User: The target is Transcription regulator PadR N-terminal domain-containing protein.

Target sequence: MGNQKLFKGSLQTIILKLLASNDKMYGYEITQKVKELTKGELQITEGALYPALHKLEADGLLDVEVAKVGNRMRKYYKLTESGTKETVNKLEEMQEFLKTMQQLVNPKFSLE

Starting minibinder: SLAKEKVLKFISEEFNIAKNAGLSVSDIQTLLTKKLDKKVKHESESFIGWARQQLAIFIVLFS

Co-folded model of the target and the binder:
Amino acid sequence: MGNQKLFKGSLQTIILKLLASNDKMYGYEITQKVKELTKGELQITEGALYPALHKLEADGLLDVEVAKVGNRMRKYYKLTESGTKETVNKLEEMQEFLKTMQQLVNPKFSLE
Amino acid sequence: SLAKEKVLKFISEEFNIAKNAGLSVSDIQTLLTKKLDKKVKHESESFIGWARQQLAIFIVLFS
Repeated sequence: MGNQKLFKGSLQTIILKLLASNDKMYGYEITQKVKELTKGELQITEGALYPALHKLEADGLLDVEVAKVGNRMRKYYKLTESGTKETVNKLEEMQEFLKTMQQLVNPKFSLE
Repeated sequence: SLAKEKVLKFISEEFNIAKNAGLSVSDIQTLLTKKLDKKVKHESESFIGWARQQLAIFIVLFS
């Protein structure tokens, strides 16, 4: 249960969180929102993004809608009901991990 | 490692303080980047890079 495991697959959790916070998003919008929120400190490449979206869809956590935007057809991504539940579960797991780490870093004992 | 756990604890605590004080996401990012850089200034460049990435991930997930 190390920090490496906690943030392994954080790209999937980031995608789920953004879609939970926004109705539905194009893939490009996901990358731009992350860049905006982090002032460029975190930049998701398309090579990482689309395999992650595909896996989340295959796992039943996203739905895909195709819509015309101007002259182009674009895929929107949105959470399924299962995706919404998984997002909550993942964020709660992360909060519980952080709570446990607070106890480990500041062990509660008295020398008095 | 314990150093990484201390960074994650630090990020979580400082984020909650700043959010409860009503700071915008942009202001939280700026403030916590400065505080984090001070906390890890004696670490390797790879560790500093990792710590900054964790702050960015945390802001996306919990803002």

All structures and outcomes here come from computation, with nothing measured by experiment.

The first variant changes the binder's L to I at position 61 and F to K at position 62, in helix 3. L61 rests against target T13, I14, K17, L91 and M94, and F62 against L91 and Q95. Do these mutations weaken binding?

Expert: Yes, predicted binding is far weaker, so the starting design remains the current lead. No reliable bound arrangement emerges. Branching close to the backbone at 61 and a charge beside target L91 could each disrupt hydrophobic packing.

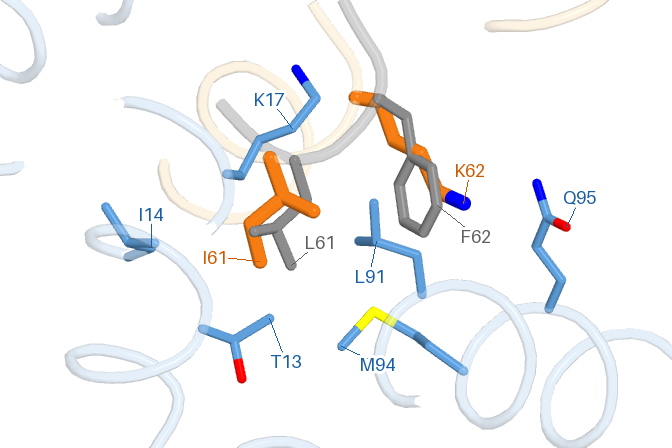
L to I at position 61 and F to K at position 62, overlaid on the earlier pose, with old side chains gray, new ones orange, and target T13, I14, K17, L91, M94 and Q95 blue. The close-ups each come from a single predicted structure, whose polar contacts are dashed; the description keeps to bonds found in a majority of the models.

User: I'm considering ordering L to F at position 2, in helix 1, where the leucine only grazes target V105. Does it bind better or worse?

Expert: Neither, it's predicted to be about the same, so L2 stays. The phenylalanine makes no lasting target contact, which probably leaves its extra bulk unused.

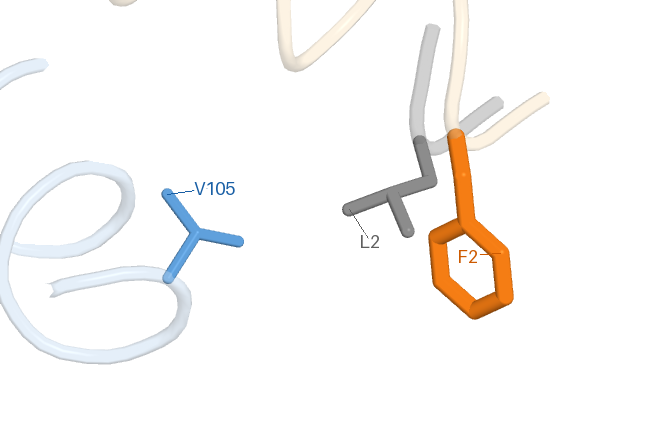
L to F at position 2, with target V105.

User: Binder K4, in helix 1, has no stable contact with the target. Up, down or flat: how does K to E at position 4 affect binding?

Expert: Flat, by prediction, and K4 stays. The glutamate doesn't engage the target either, which may be why reversing the charge matters little. Binder A56 loses contact with target E41 at no evident cost.

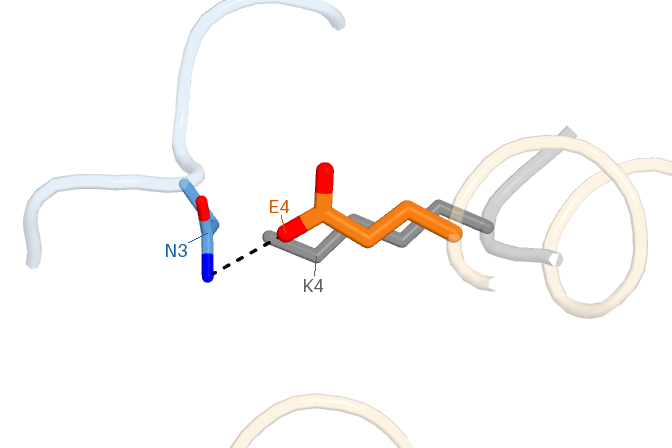
K to E at position 4, with target N3.

User: Identify the impact of pairing K to E at position 4 with T to S at position 30. In helix 2, T30 hydrogen-bonds to target K39.

Expert: Computed binding strength is essentially unaffected, and neither mutation is kept. Position 4 still makes no lasting contact, and binder I57 leaves target S10. Serine preserves the bond to K39, suggesting that threonine's methyl group is dispensable.

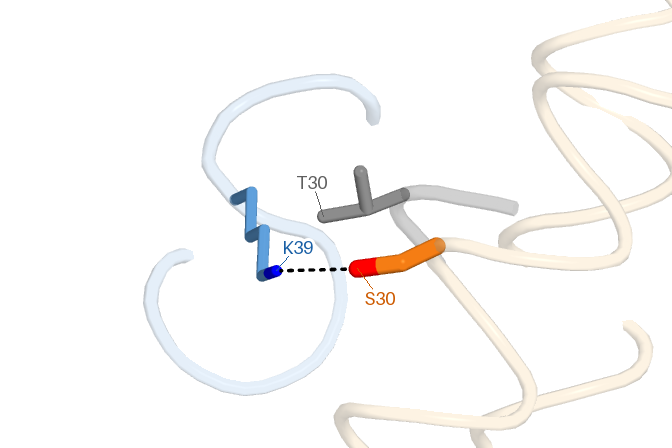
T to S at position 30, with target K39.

User: In helix 1, binder K9 lies against target Q102 and V105. What does K to L at position 9 do to the strength of the complex?

Expert: It's predicted to strengthen it, and this variant becomes the current lead. Leucine keeps those contacts and adds target M101. A nonpolar side chain likely suits this methionine and valine surface better than a charged one.

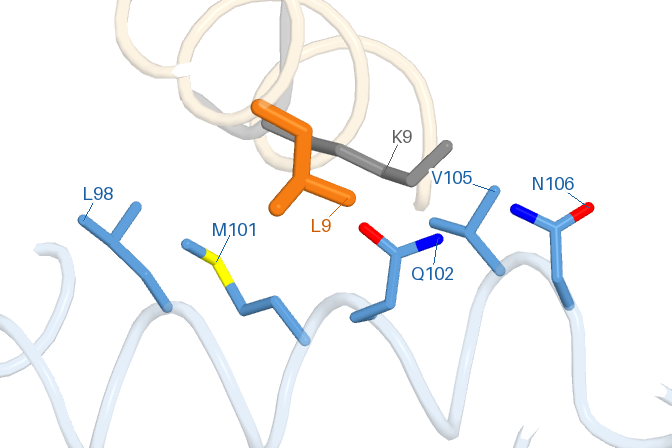
K to L at position 9, with target L98, M101, Q102 and V105.

User: Do V to E at position 25 and R to M at position 52 weaken binding? V25, in helix 2, brushes target L37, while R52, in helix 3, leans on target E41.

Expert: Yes, modelled binding weakens, and both are set aside. The new residues touch the same partners, so charge may be responsible: methionine removes a positive charge beside E41, and glutamate puts a negative one near nonpolar L37.

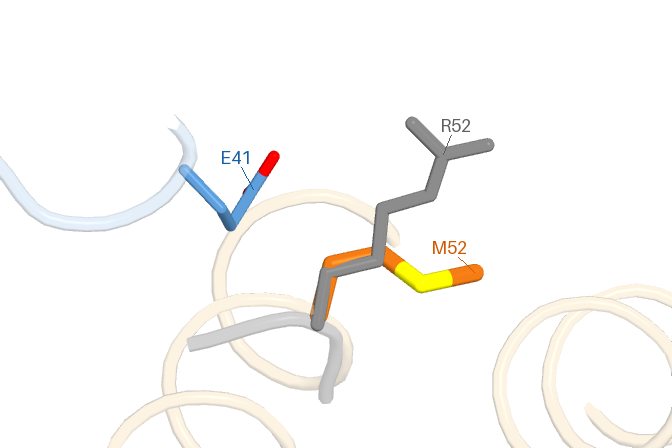
R to M at position 52, with target E41.

User: Would I be ordering a better or worse binder with L to R at position 2 and F to T at position 58? L2 skims target L104 and V105, and F58, in helix 3, sits against target L98.

Expert: Worse; predicted binding drops, so the current lead stands. Arginine keeps the glancing contacts, but threonine has no consistent partner. Losing the ring against L98 is a plausible cause, though the arginine may contribute.

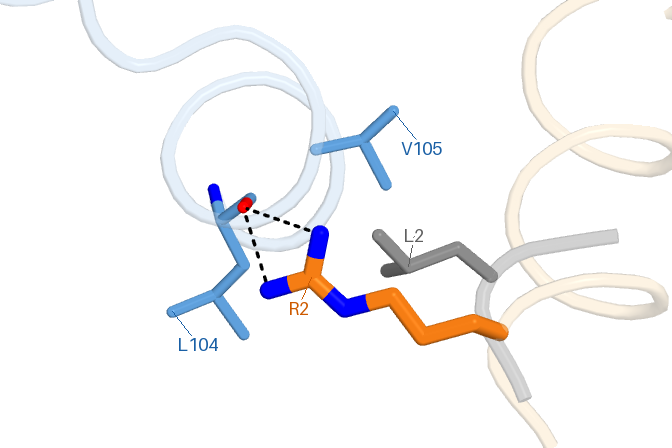
L to R at position 2, with target L104 and V105.

User: Binder A56, in helix 3, nestles against target T38, E41 and L42. Up, down or flat for A to K at position 56?

Expert: Down, sharply, in the prediction, so A56 stays. Lysine forms a salt bridge with E41, hydrogen-bonds to its backbone and still touches L42, but loses T38. Binder R52 also loses E41, and binder Q29 moves its bond from the target's T38 backbone to that of L37. The site seems too tight for a long side chain, even one with a complementary charge.

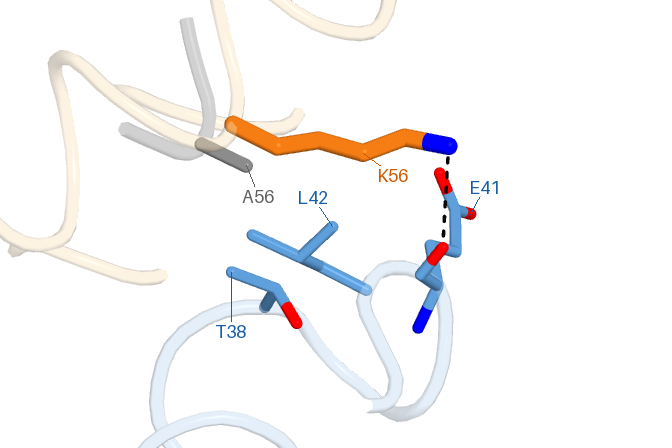
A to K at position 56, with target T38, E41 and L42.

User: Identify the impact of S to R at position 12 with E to D at position 13, both in helix 1. S12 contacts target L98, and E13 only just reaches target Q102.

Expert: Predicted binding strength increases, and both mutations join L9 in the current lead. Arginine lies against L98 and hydrogen-bonds to Q102, while aspartate has no regular target contact. Arginine's long stem and polar tip may suit this mixed surface, but its effect isn't isolated.

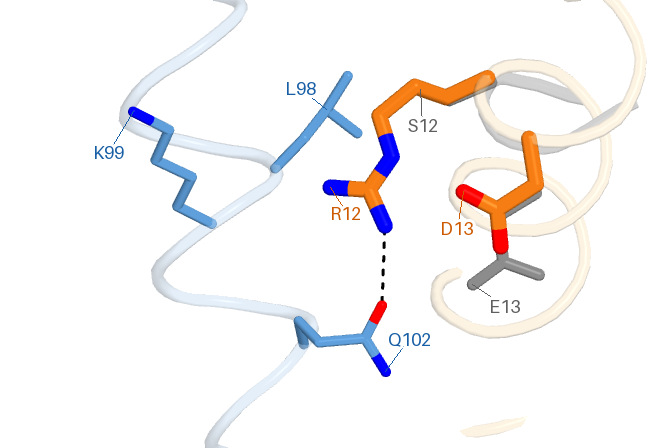
S to R at position 12 and E to D at position 13, with target L98, K99 and Q102.

User: What does A to K at position 56 do to the complex alongside F to M at position 62? Here A56 touches target T38 and E41, and F62 touches target L91 and Q95.

Expert: The pair greatly weakens the modelled complex and is dropped. The binder can't be placed with confidence, so its new contacts are unknown. Lysine at 56 is damaging alone and may explain the loss, leaving methionine's role unclear.

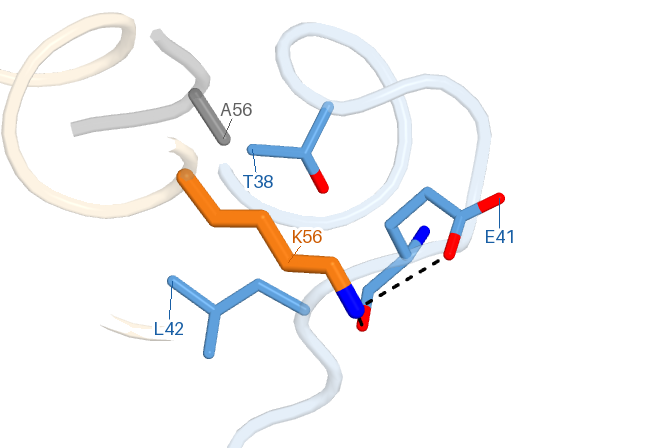
A to K at position 56, with target T38, E41 and L42.

User: Do E to F at position 5 and R to F at position 12 weaken binding? In helix 1, E5 meets target M101, while R12 touches target L98 and bonds to Q102.

Expert: Yes, they're expected to, and neither is kept. F5 contacts target F97 and M101, and F12 contacts L98, K99 and Q102. Binder D13 takes over hydrogen bonding to Q102, but binder L2 and K6 lose target L104 and V105, and binder S26 loses a bond to target K39. The rings may gain local packing at the expense of the wider fit.

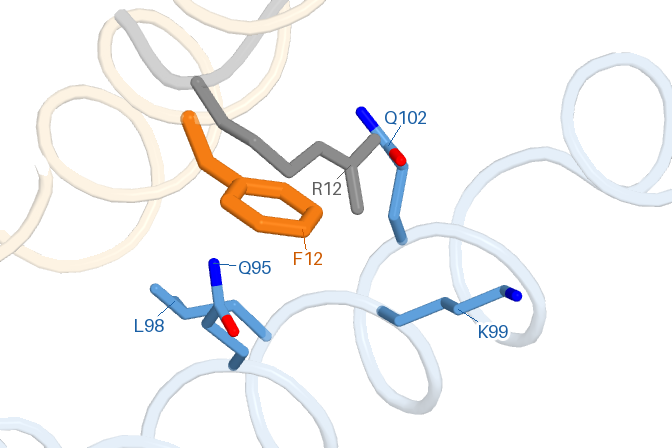
R to F at position 12, with target Q95, L98, K99 and Q102.

User: I might order F to Y at position 62, where the ring rests on target L91 and Q95. Is it better or worse than the current lead?

Expert: Neither, computed binding is about the same, and F62 stays. Tyrosine keeps those contacts, adds target M94 and hydrogen-bonds to the L91 backbone, while binder I57 reaches target I14. Either ring seems acceptable, and the contacts don't explain why the additions bring no gain.

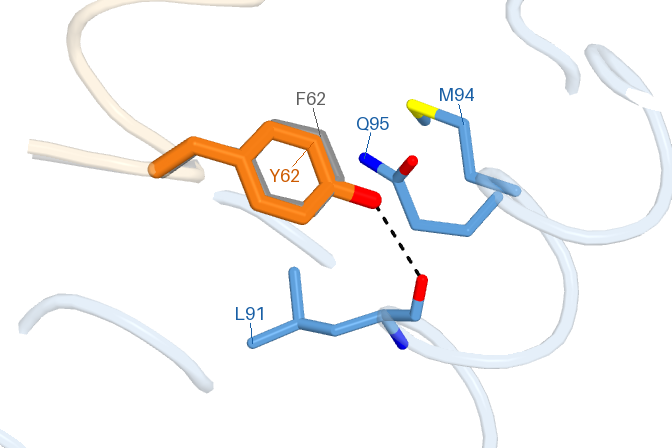
F to Y at position 62, with target L91, M94 and Q95.

User: Up, down or flat for L to W at position 61 with S to Q at position 63? L61 sits among target T13, I14, L91 and M94, and the terminal S63 makes a backbone hydrogen bond to target K17.

Expert: Far down, by prediction, so the current lead holds. Tryptophan bonds to the T13 backbone and spreads to target K17, T87 and K90, but loses I14. Glutamine bonds to the target's L37 backbone in place of K17. The binder shifts, gaining some contacts while its L2, E5 and K6 lose theirs. Tryptophan may be too bulky for the original seating, though glutamine could share the blame.

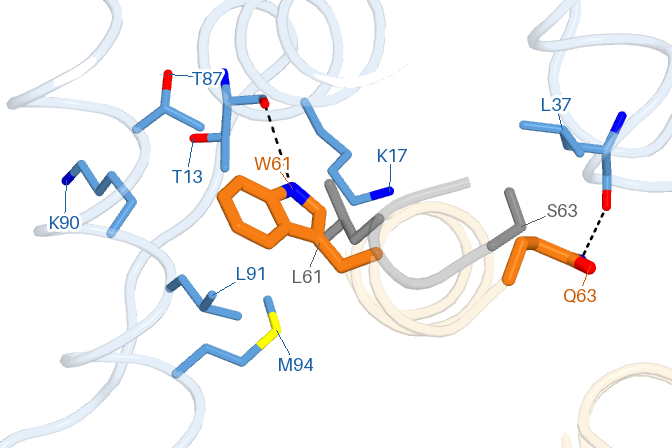
L to W at position 61 and S to Q at position 63, with target T13, K17, L37, T87, K90, L91 and M94.

User: Identify the impact of Q to N at position 29 with F to Y at position 58. Q29, in helix 2, touches target T38 and K39 and bonds to the T38 backbone. F58 now only grazes target L98.

Expert: Modelled binding strength increases, making this the current lead. Asparagine hydrogen-bonds to the target's L37 backbone and stays against K39, while tyrosine bonds to target Q95. The shorter amide, the added hydroxyl or both may provide a better polar fit.

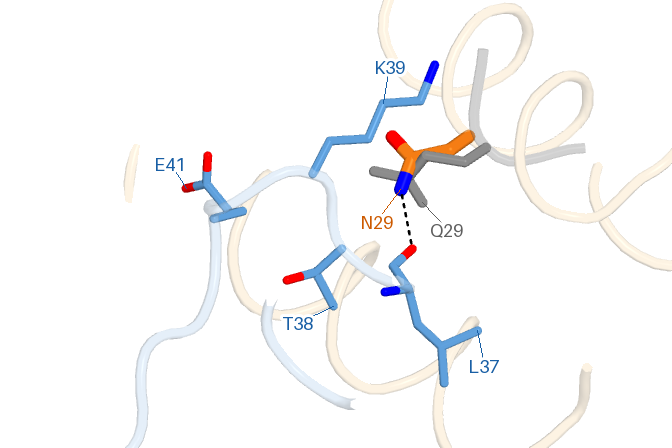
Q to N at position 29, with target L37, T38, K39 and E41.

User: What do R to W at position 12 and W to T at position 50 do to the complex? R12 contacts target L98 and bonds to Q102, and W50, in helix 3, lightly touches target N3 and L6.

Expert: They're predicted to weaken it, and neither carries forward. T50 hydrogen-bonds to N3, while W12 covers target Q95 and L98 without bonding to Q102. Binder Y58 trades its Q95 bond for contact with L98, and binder S63 loses its bond to target K17. Those lost polar interactions may outweigh the gains.

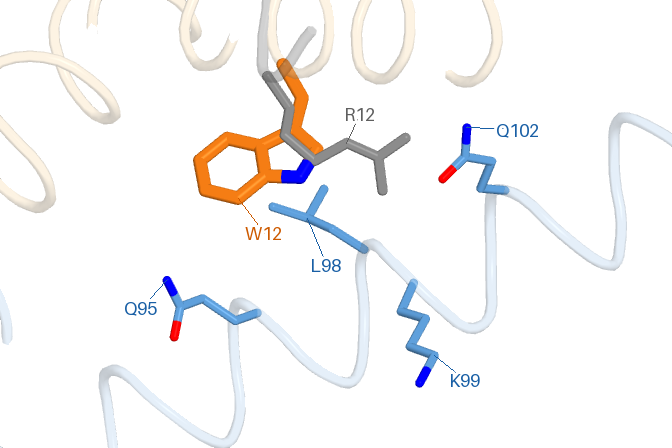
R to W at position 12, with target Q95, L98, K99 and Q102.

User: Do L to A at position 8 and R to G at position 52 weaken binding? L8, in helix 1, presses against target F7, and R52 against target E41.

Expert: Yes, predicted binding falls steeply, so both are discarded. There is no dependable bound structure to inspect. Alanine could leave a gap beside F7, while glycine removes the charge near E41 and may destabilize helix 3.

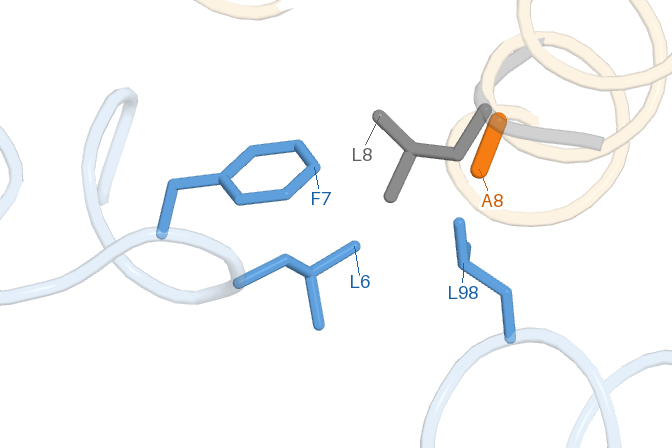
L to A at position 8, overlaid on the earlier pose, with target L6, F7 and L98.

User: I'm weighing an order for R to K at position 12 with V to I at position 60. R12 touches target L98 and bonds to Q102. V60, in helix 3, contacts target I14 and L37, with a backbone bond to K17. Better or worse?

Expert: Worse; expected binding drops, and the current lead stays. Isoleucine adds target L18, V34 and T38, while lysine keeps L98 but loses the Q102 bond. Binder L9 also loses L98, and binder Y58 its bond to target Q95. Missing hydrogen bonds or crowding at 60 could be responsible.

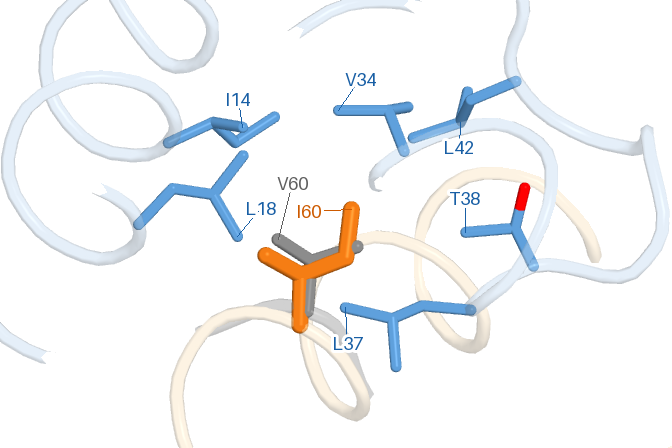
V to I at position 60, with target I14, L18, V34, L37 and T38.

User: Binder K6, in helix 1, lies against target V105. Up, down or flat for K to T at position 6?

Expert: Flat in the prediction, so K6 remains. Threonine has no persistent target contact, suggesting that lysine's contact with V105 contributes little.

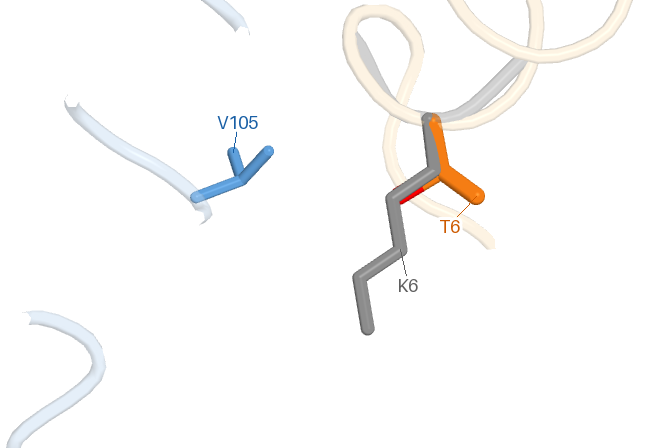
K to T at position 6, with target V105.

User: Identify the impact of Q to K at position 54, in helix 3, where the glutamine meets target F7.

Expert: Computed binding strength is about unchanged, and Q54 stays. Lysine gives up F7 and merely brushes target L6, so this position is probably peripheral.

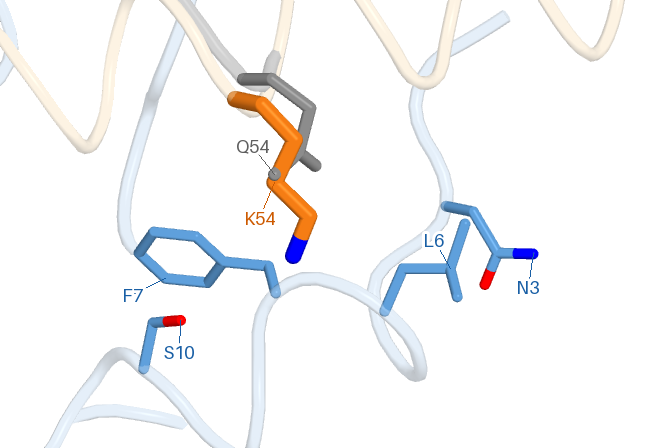
Q to K at position 54, with target N3, L6, F7 and S10.

User: Which design ranks best overall?

Expert: The current lead, with K to L at position 9, S to R at position 12, E to D at position 13, Q to N at position 29 and F to Y at position 58. It is predicted to bind far better than the start, with a confidently modelled interface.

Its sequence: SLAKEKVLLFIRDEFNIAKNAGLSVSDINTLLTKKLDKKVKHESESFIGWARQQLAIYIVLFS

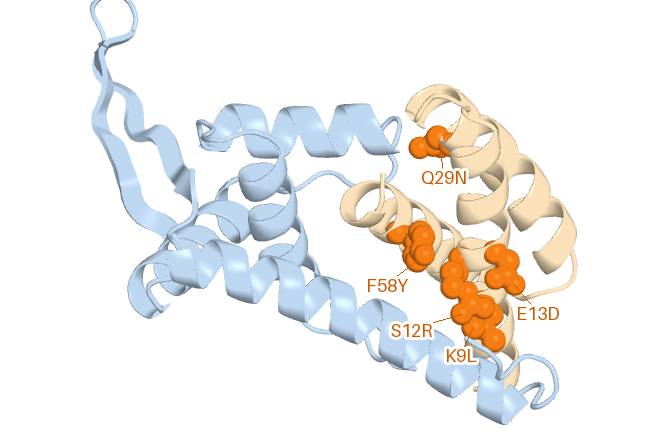
The whole final complex, with the target pale blue, the binder pale orange and side chains that differ from the start as orange spheres.

User: What does this target want from a binder?

Expert: The predictions favor well-fitted hydrophobic side chains bordered by hydrogen bonds. The clearest case is leucine at binder position 9, against target L98, M101 and V105. In helix 3, they favor a small alanine at 56, valine at 60 and leucine at 61 around target I14, and phenylalanine or tyrosine at 62 against target L91.

The favored polar contacts run from binder R12 to target Q102, binder N29 to the target's L37 backbone, and binder Y58 to target Q95. Binder L8 and R52 also look worth keeping beside target F7 and E41, and either threonine or serine at 30 serves target K39. The preferences at 8, 12, 29, 52, 58, 60 and 61 rest on paired mutations, so they are less certain individually.

The predictions argue against lysine at 56, and against combinations that replace L61 or R12 or strip down the side chains at 8, 52 or 58. The single mutations at 2, 4, 6 and 54 make little difference. Added contacts alone are a poor guide, especially when a larger residue gains them while others lose theirs.